Scientist: The target is acyl carrier protein from Streptomyces, with this sequence: MATTASHLIEILSHKFDLGDHITPTTPFTDLDLDSLVLVELAVILSRTYGVPVDESELAEAGTVDEVVALLATKRTAAA

The starting minibinder is: PSRKEYRKIGKEVFRDLLAQAKRKGESPAAIKAIKDEMKEFVHLLLDEDADDEEFEAFLERLRRRRRQ

The two are predicted to dock like this:
């Protein structure tokens, strides 16, 4: 079963090599995320989900769960 | 070099540029300009057709800026 959270964790774990222990509640501050990684993630998510995502919004969200909620909110508003 | 290697190099260069800007007390506009370069670099990382020459040219421009 694939979920939005699972997809985000896969990107963080494999594309960015941030570890294989990331959970939906792991704070981004516990990961080696910097501005470049967050900018790249924002571009990836914008393309994948068809909604505008900015790196500051990802930093503010702070976990995978909060990013999923952010994306869900943006997709409802766009519909 | 692979895309992962270029990402690692870019992380270091941009970290240095942002730290340098903080030390110099540069304006919010100057910080934004660095972040705009980060977005351009990200688009290069995600461009499947980008080659090593494009990456090296981009990085050399950033390194030149860091030396200032």
């Amino acid at each position: 079963m694939a979920t939005t959270a699972s997809h985000l964790i896969e990107i963080l774990s494999h594309k960015f090599d941030l570890g294989d222990h990331i959970t939906p509640t792991t704070p981004f501050t516990d990961l080696d995320l910097d501005s470049l990684v967050l900018v790249e993630l924002a571009v990836i998510l914008s393309r994948t989900y068809g909604v505008p995502v900015d790196e500051s919004e990802l930093a503010e969200a702070g976990t995978v769960d909060e990013v999923v909620a952010l994306l869900a909110t943006k997709r409802t508003a766009a519909a | 070099p692979s895309r992962k290697e270029y990402r690692k190099i870019g992380k270091e260069v941009f970290r240095d540029l942002l730290a340098q800007a903080k030390r110099k007390g540069e304006s919010p506009a100057a910080i934004k300009a660095i972040k705009d370069e980060m977005k351009e670099f990200v688009h290069l990382l995600l461009d499947e057709d980008a080659d090593d020459e494009e990456f090296e040219a981009f990085l050399e421009r950033l390194r030149r800026r860091r030396r200032q």

All structures and binding outcomes here come from computation, not measurement.

What happens with V42F+L46D, on the binder's second helix?

Colleague: V42 rests against target V39, E40 and V43, and L46 against target E40, V43 and I44. The variant scores below the starting design, which remains the reference. The binder shifts, F42 lacks the contact with target V39, and D46 trades its neighbours for a salt bridge to target R47. Lost nonpolar contact may be the cost, but neither edit is isolated.

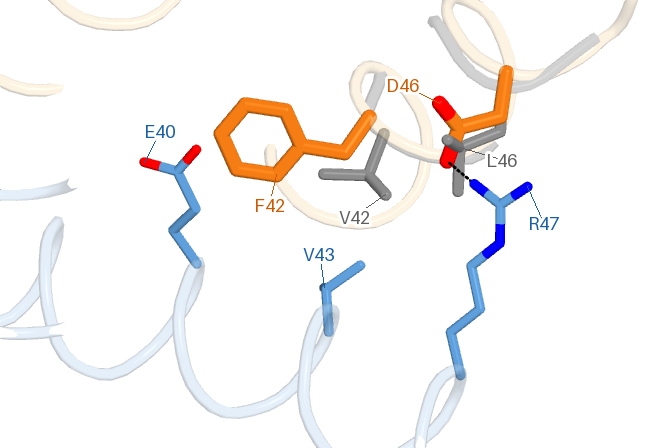
V42F+L46D near target E40, V43 and R47, with the old binder overlaid on the new pose, old side chains gray, new ones orange and target residues blue. The close-ups each come from a single predicted structure, whose polar contacts are dashed; some don't hold up in repeat predictions, and the text doesn't count them.

Scientist: And R7G+L46D?

Colleague: Besides replacing that leucine, this removes a first-helix arginine that touches target F16, hydrogen-bonds to the backbone of target K15 and forms a salt bridge with target E40. Predicted binding is reduced. The pose moves, and G7 has no lasting contact. D46 again pairs with target R47, apparently too little to make up for what the two old side chains supply.

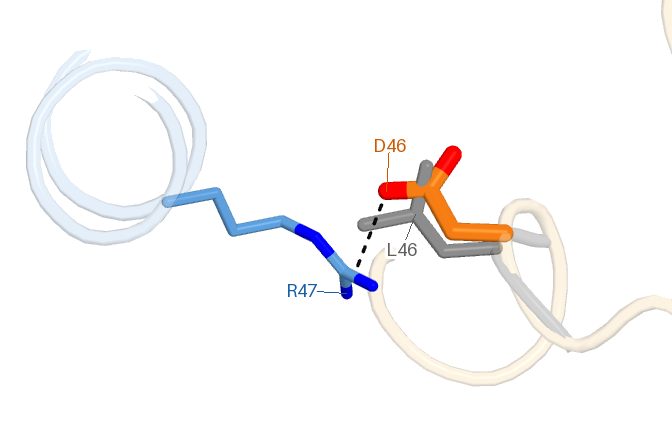
L46D beside target R47, with the old binder overlaid on the new pose.

Scientist: What about K35A+M38Q?

Colleague: Both lie on the second helix, where K35 grazes target E55 and M38 sits against target S35 and L36. This variant scores below the reference. It has no reliable pose, so its contacts cannot be read. Polar glutamine may suit that patch poorly, though the lysine's loss could also matter.

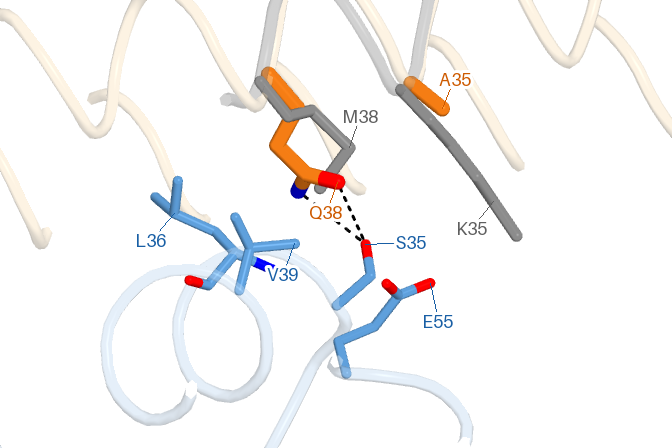
K35A+M38Q with target S35, L36, V39 and E55.

Scientist: How does F14W fare?

Colleague: F14, on the first helix, leans on target L36. With tryptophan, the binder is predicted to bind more weakly. W14 still meets that leucine, but binder K4 and R7 lose their hydrogen bonds to the target backbone. The larger ring may nudge the helix out of place.

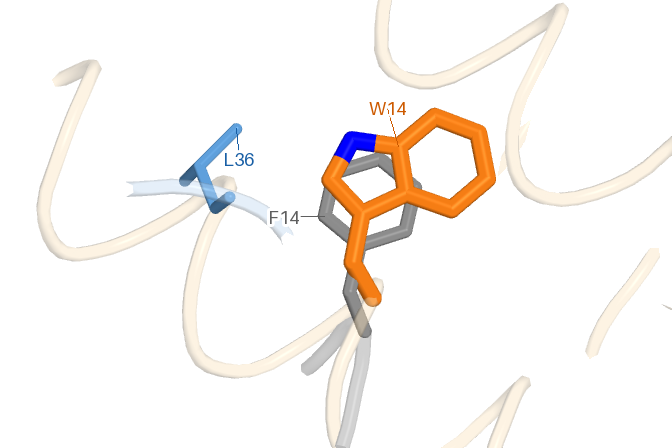
F14W next to target L36.

Scientist: What does R67A do?

Colleague: R67 is at the end of the third helix and makes no persistent target contact. Predicted binding is essentially unchanged, and the reference stays. Alanine makes none either, as fits a position away from the interface.

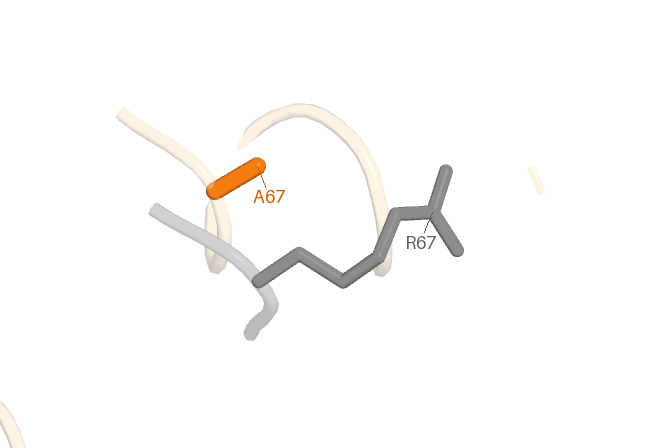
R67A, with no target residue close enough to draw.

Scientist: And K39Y?

Colleague: Binder K39, on the second helix, touches only target V39. Predicted binding is improved, and this variant becomes the reference. Tyrosine covers target V39 and V43 and hydrogen-bonds to target D54 and the backbone of target E55. It probably suits this spot because its ring lies on nonpolar surface while its hydroxyl reaches the polar rim. Binder K35 also gains a salt bridge to target E55.

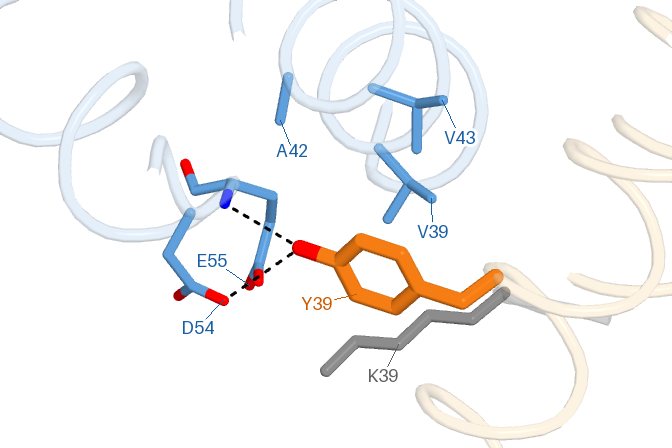
K39Y among target V39, A42, V43, D54 and E55.

Scientist: What if that position takes Y39W?

Colleague: That replaces the tyrosine, with its valine contacts and hydrogen bonds, by a larger aromatic. The variant scores below the reference. W39 keeps target V39 and V43 but bonds to neither D54 nor E55, suggesting that the hydroxyl contributes something ring size cannot replace.

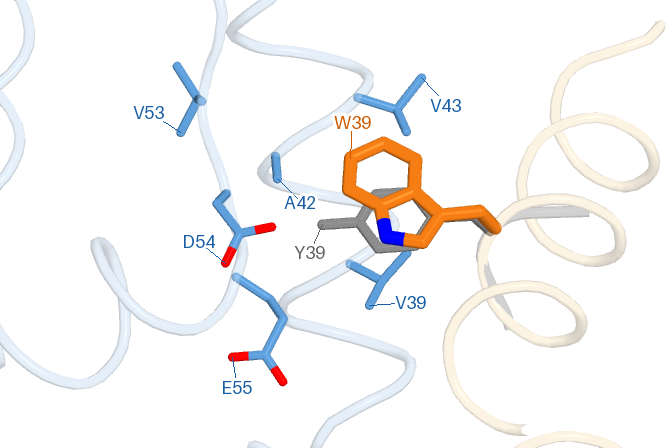
Y39W with target V39, A42, V43, V53, D54 and E55.

Scientist: What about R7G alone?

Colleague: In this reference, R7 lies against target F16 and pairs with target E40, close to the like charge of target K15. Predicted binding is sharply reduced. Glycine only brushes target L36, and binder L46 loses target I44. The arginine's reach and charge seem to outweigh any repulsion from the lysine, and glycine may also loosen the helix.

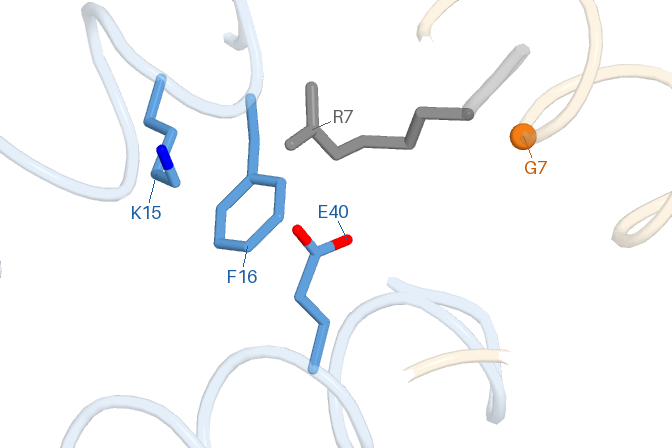
R7G near target K15, F16 and E40.

Scientist: And M38G?

Colleague: M38 now nestles against target S35, L36 and V39. The variant is predicted to bind far more weakly. G38 hardly reaches the leucine and valine, and binder K11 and L46 lose contacts too. Removing the methionine probably leaves a gap in the nonpolar centre of the interface, besides making the helix more flexible.

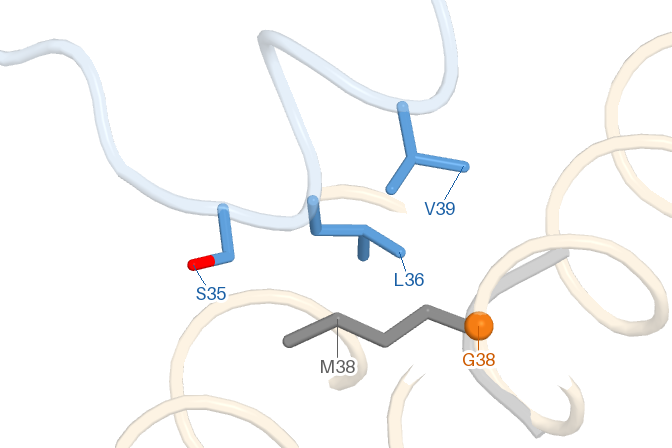
M38G with target S35, L36 and V39.

Scientist: How about H43W?

Colleague: Binder H43, on the second helix, touches target V43 and hydrogen-bonds to target R47. Tryptophan there scores below the reference. It contacts both residues but lacks the hydrogen bond, and binder L46 loses target I44. A compact polar ring appears to fit this edge better.

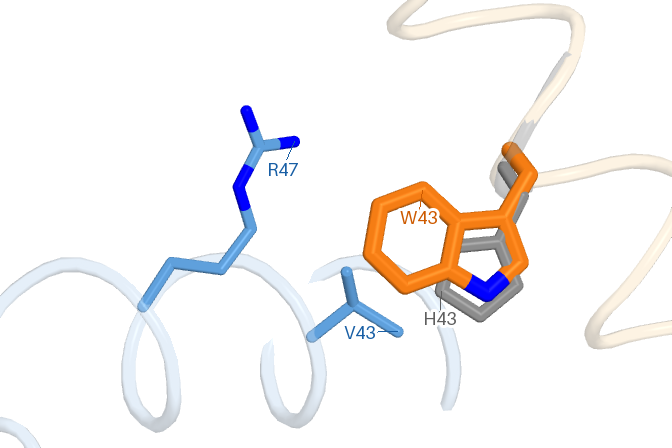
H43W beside target V43 and R47.

Scientist: What comes of K11R?

Colleague: K11, on the first helix, runs along target D34, L36 and V37 and forms a salt bridge with D34. This variant is predicted to bind more tightly and takes over as the reference. R11 keeps those contacts and adds a salt bridge and a backbone hydrogen bond with target D32. Arginine's broad charged tip can probably engage more of this acidic loop at once.

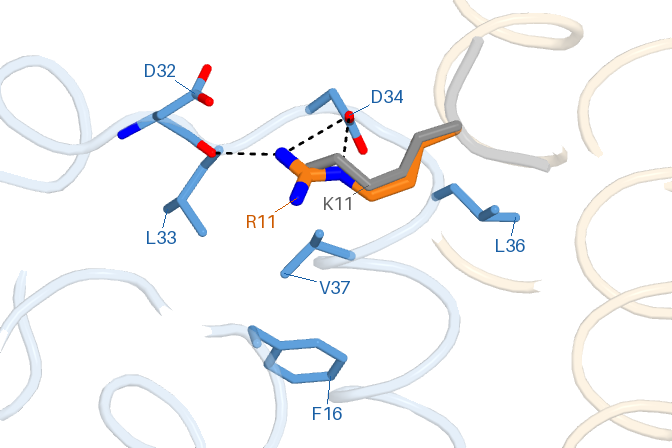
K11R with target F16, D32, L33, D34, L36 and V37.

Scientist: And V13I+R67A?

Colleague: Neither V13, on the first helix, nor R67 has a stable contact with the target. The pair scores above the reference, and both edits are carried forward. The new residues make no stable contact either, so the interface does not explain the gain. R67A alone is neutral in the starting design, which hints at V13I, perhaps acting within the binder's fold, but that edit is never seen alone.

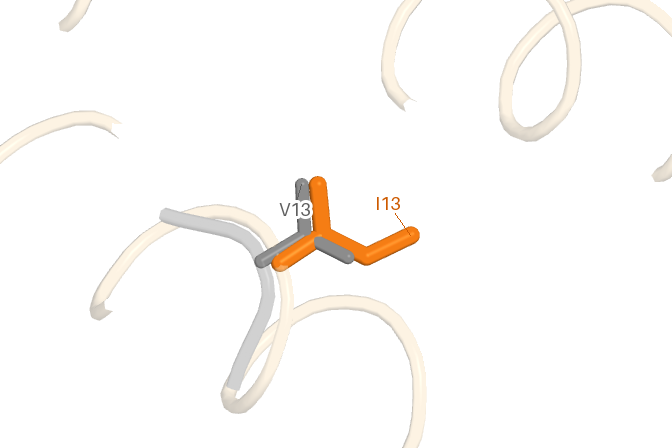
V13I, with no target residue close enough to draw.

Scientist: What does R7E do?

Colleague: It reverses the charge of the arginine that lies along target K15 and F16 and pairs with target E40. Predicted binding is greatly reduced. E7 loses those contacts and sits near the like charge of target E40, while binder R11 loses its backbone bond to target D32. Together with the glycine result, this suggests a need for a long, positive side chain.

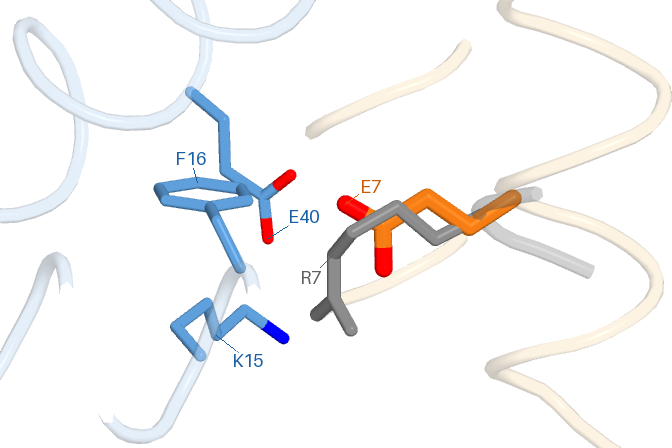
R7E near target K15, F16 and E40.

Scientist: And R11Y?

Colleague: R11 bonds to the backbone of target D32, pairs with target D34 and touches target L36 and V37. The variant scores far below the reference. Tyrosine retains only target L36, and binder K4 and R7 lose contacts as well. An uncharged ring presumably cannot hold the acidic loop as lysine or arginine does.

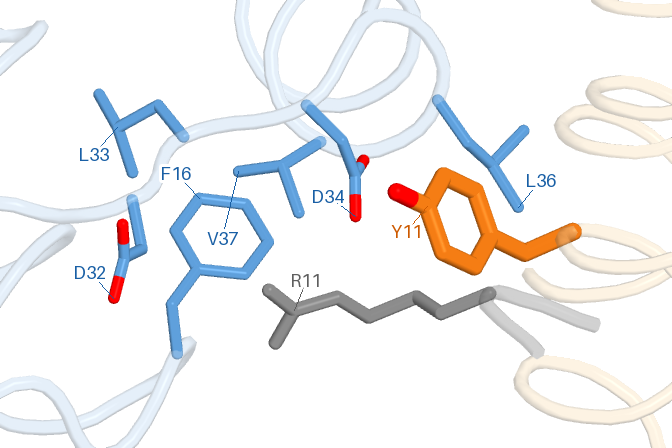
R11Y with target F16, D32, L33, D34, L36 and V37.

Scientist: What about M38F+Y39A?

Colleague: M38 covers target S35, L36 and V39, while Y39 covers target V39 and V43 and bonds to the backbone of target E55. The variant is predicted to bind more weakly. F38 meets target L36, V39 and E40, but A39 only skims the valines and has no such bond. Losing tyrosine is a plausible cause, though the phenylalanine's own effect cannot be separated.

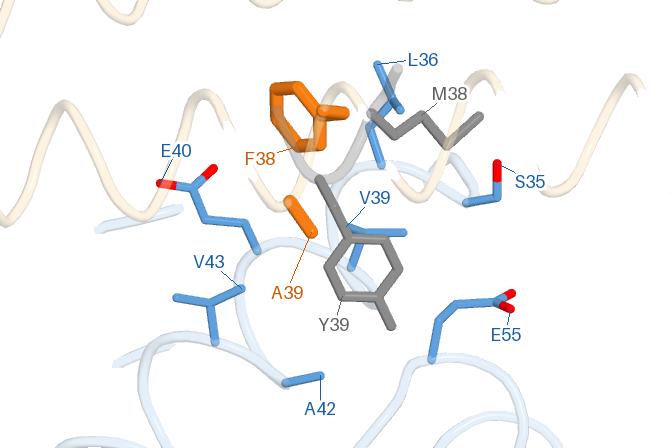
M38F+Y39A with target S35, L36, V39, E40, A42, V43 and E55.

Scientist: And F41R+L46N?

Colleague: On the second helix, F41 touches target L36, and L46 touches target V43 and I44. Predicted binding is severely reduced. No trustworthy pose emerges, so the new contacts are unknown. Both edits put polar groups against nonpolar surface, and either or both could be responsible.

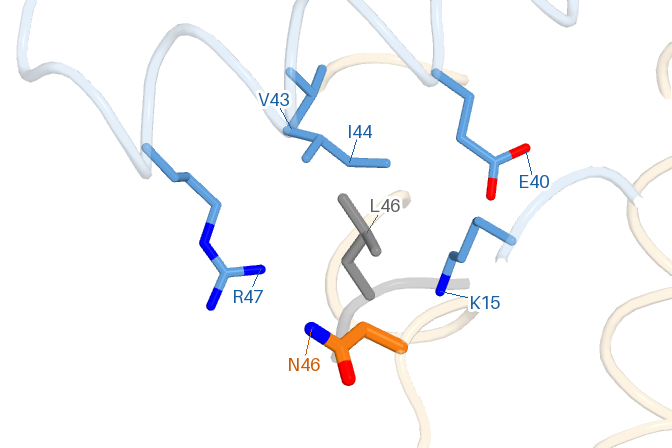
L46N with target K15, E40, V43, I44 and R47.

Scientist: Which design is best overall?

Colleague: The one carrying K11R+V13I+K39Y+R67A, which scores far above the start and has a confidently predicted interface. Its sequence is: PSRKEYRKIGREIFRDLLAQAKRKGESPAAIKAIKDEMYEFVHLLLDEDADDEEFEAFLERLRRRRAQ

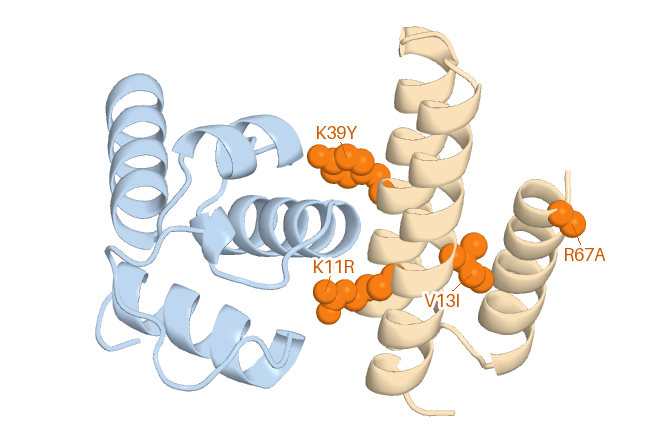
The final complex, with the target pale blue, the binder pale orange and side chains that differ from the start as orange spheres.

Scientist: So what does this target want from a binder?

Colleague: The predictions favor a nonpolar centre bordered by positive charge. Binder F14, M38, F41, V42 and L46 cover the patch formed by target L36, V39, V43 and I44. Around it, arginine at binder position 7 pairs with target E40, and arginine at 11 engages the loop at target D32 and D34. Binder K4, R15 and K35 add salt bridges to acidic residues, though their individual worth is untested. Tyrosine at 39 and histidine at 43 combine contact with target valines and hydrogen bonds, to the E55 backbone and R47 respectively.

The predictions argue against glycine at binder positions 7 or 38, negative charge at 7, tyrosine at 11, and tryptophan at 14, 39 or 43. Polar replacements at 38, 41 and 46 also look unfavorable, although that evidence comes only from paired edits.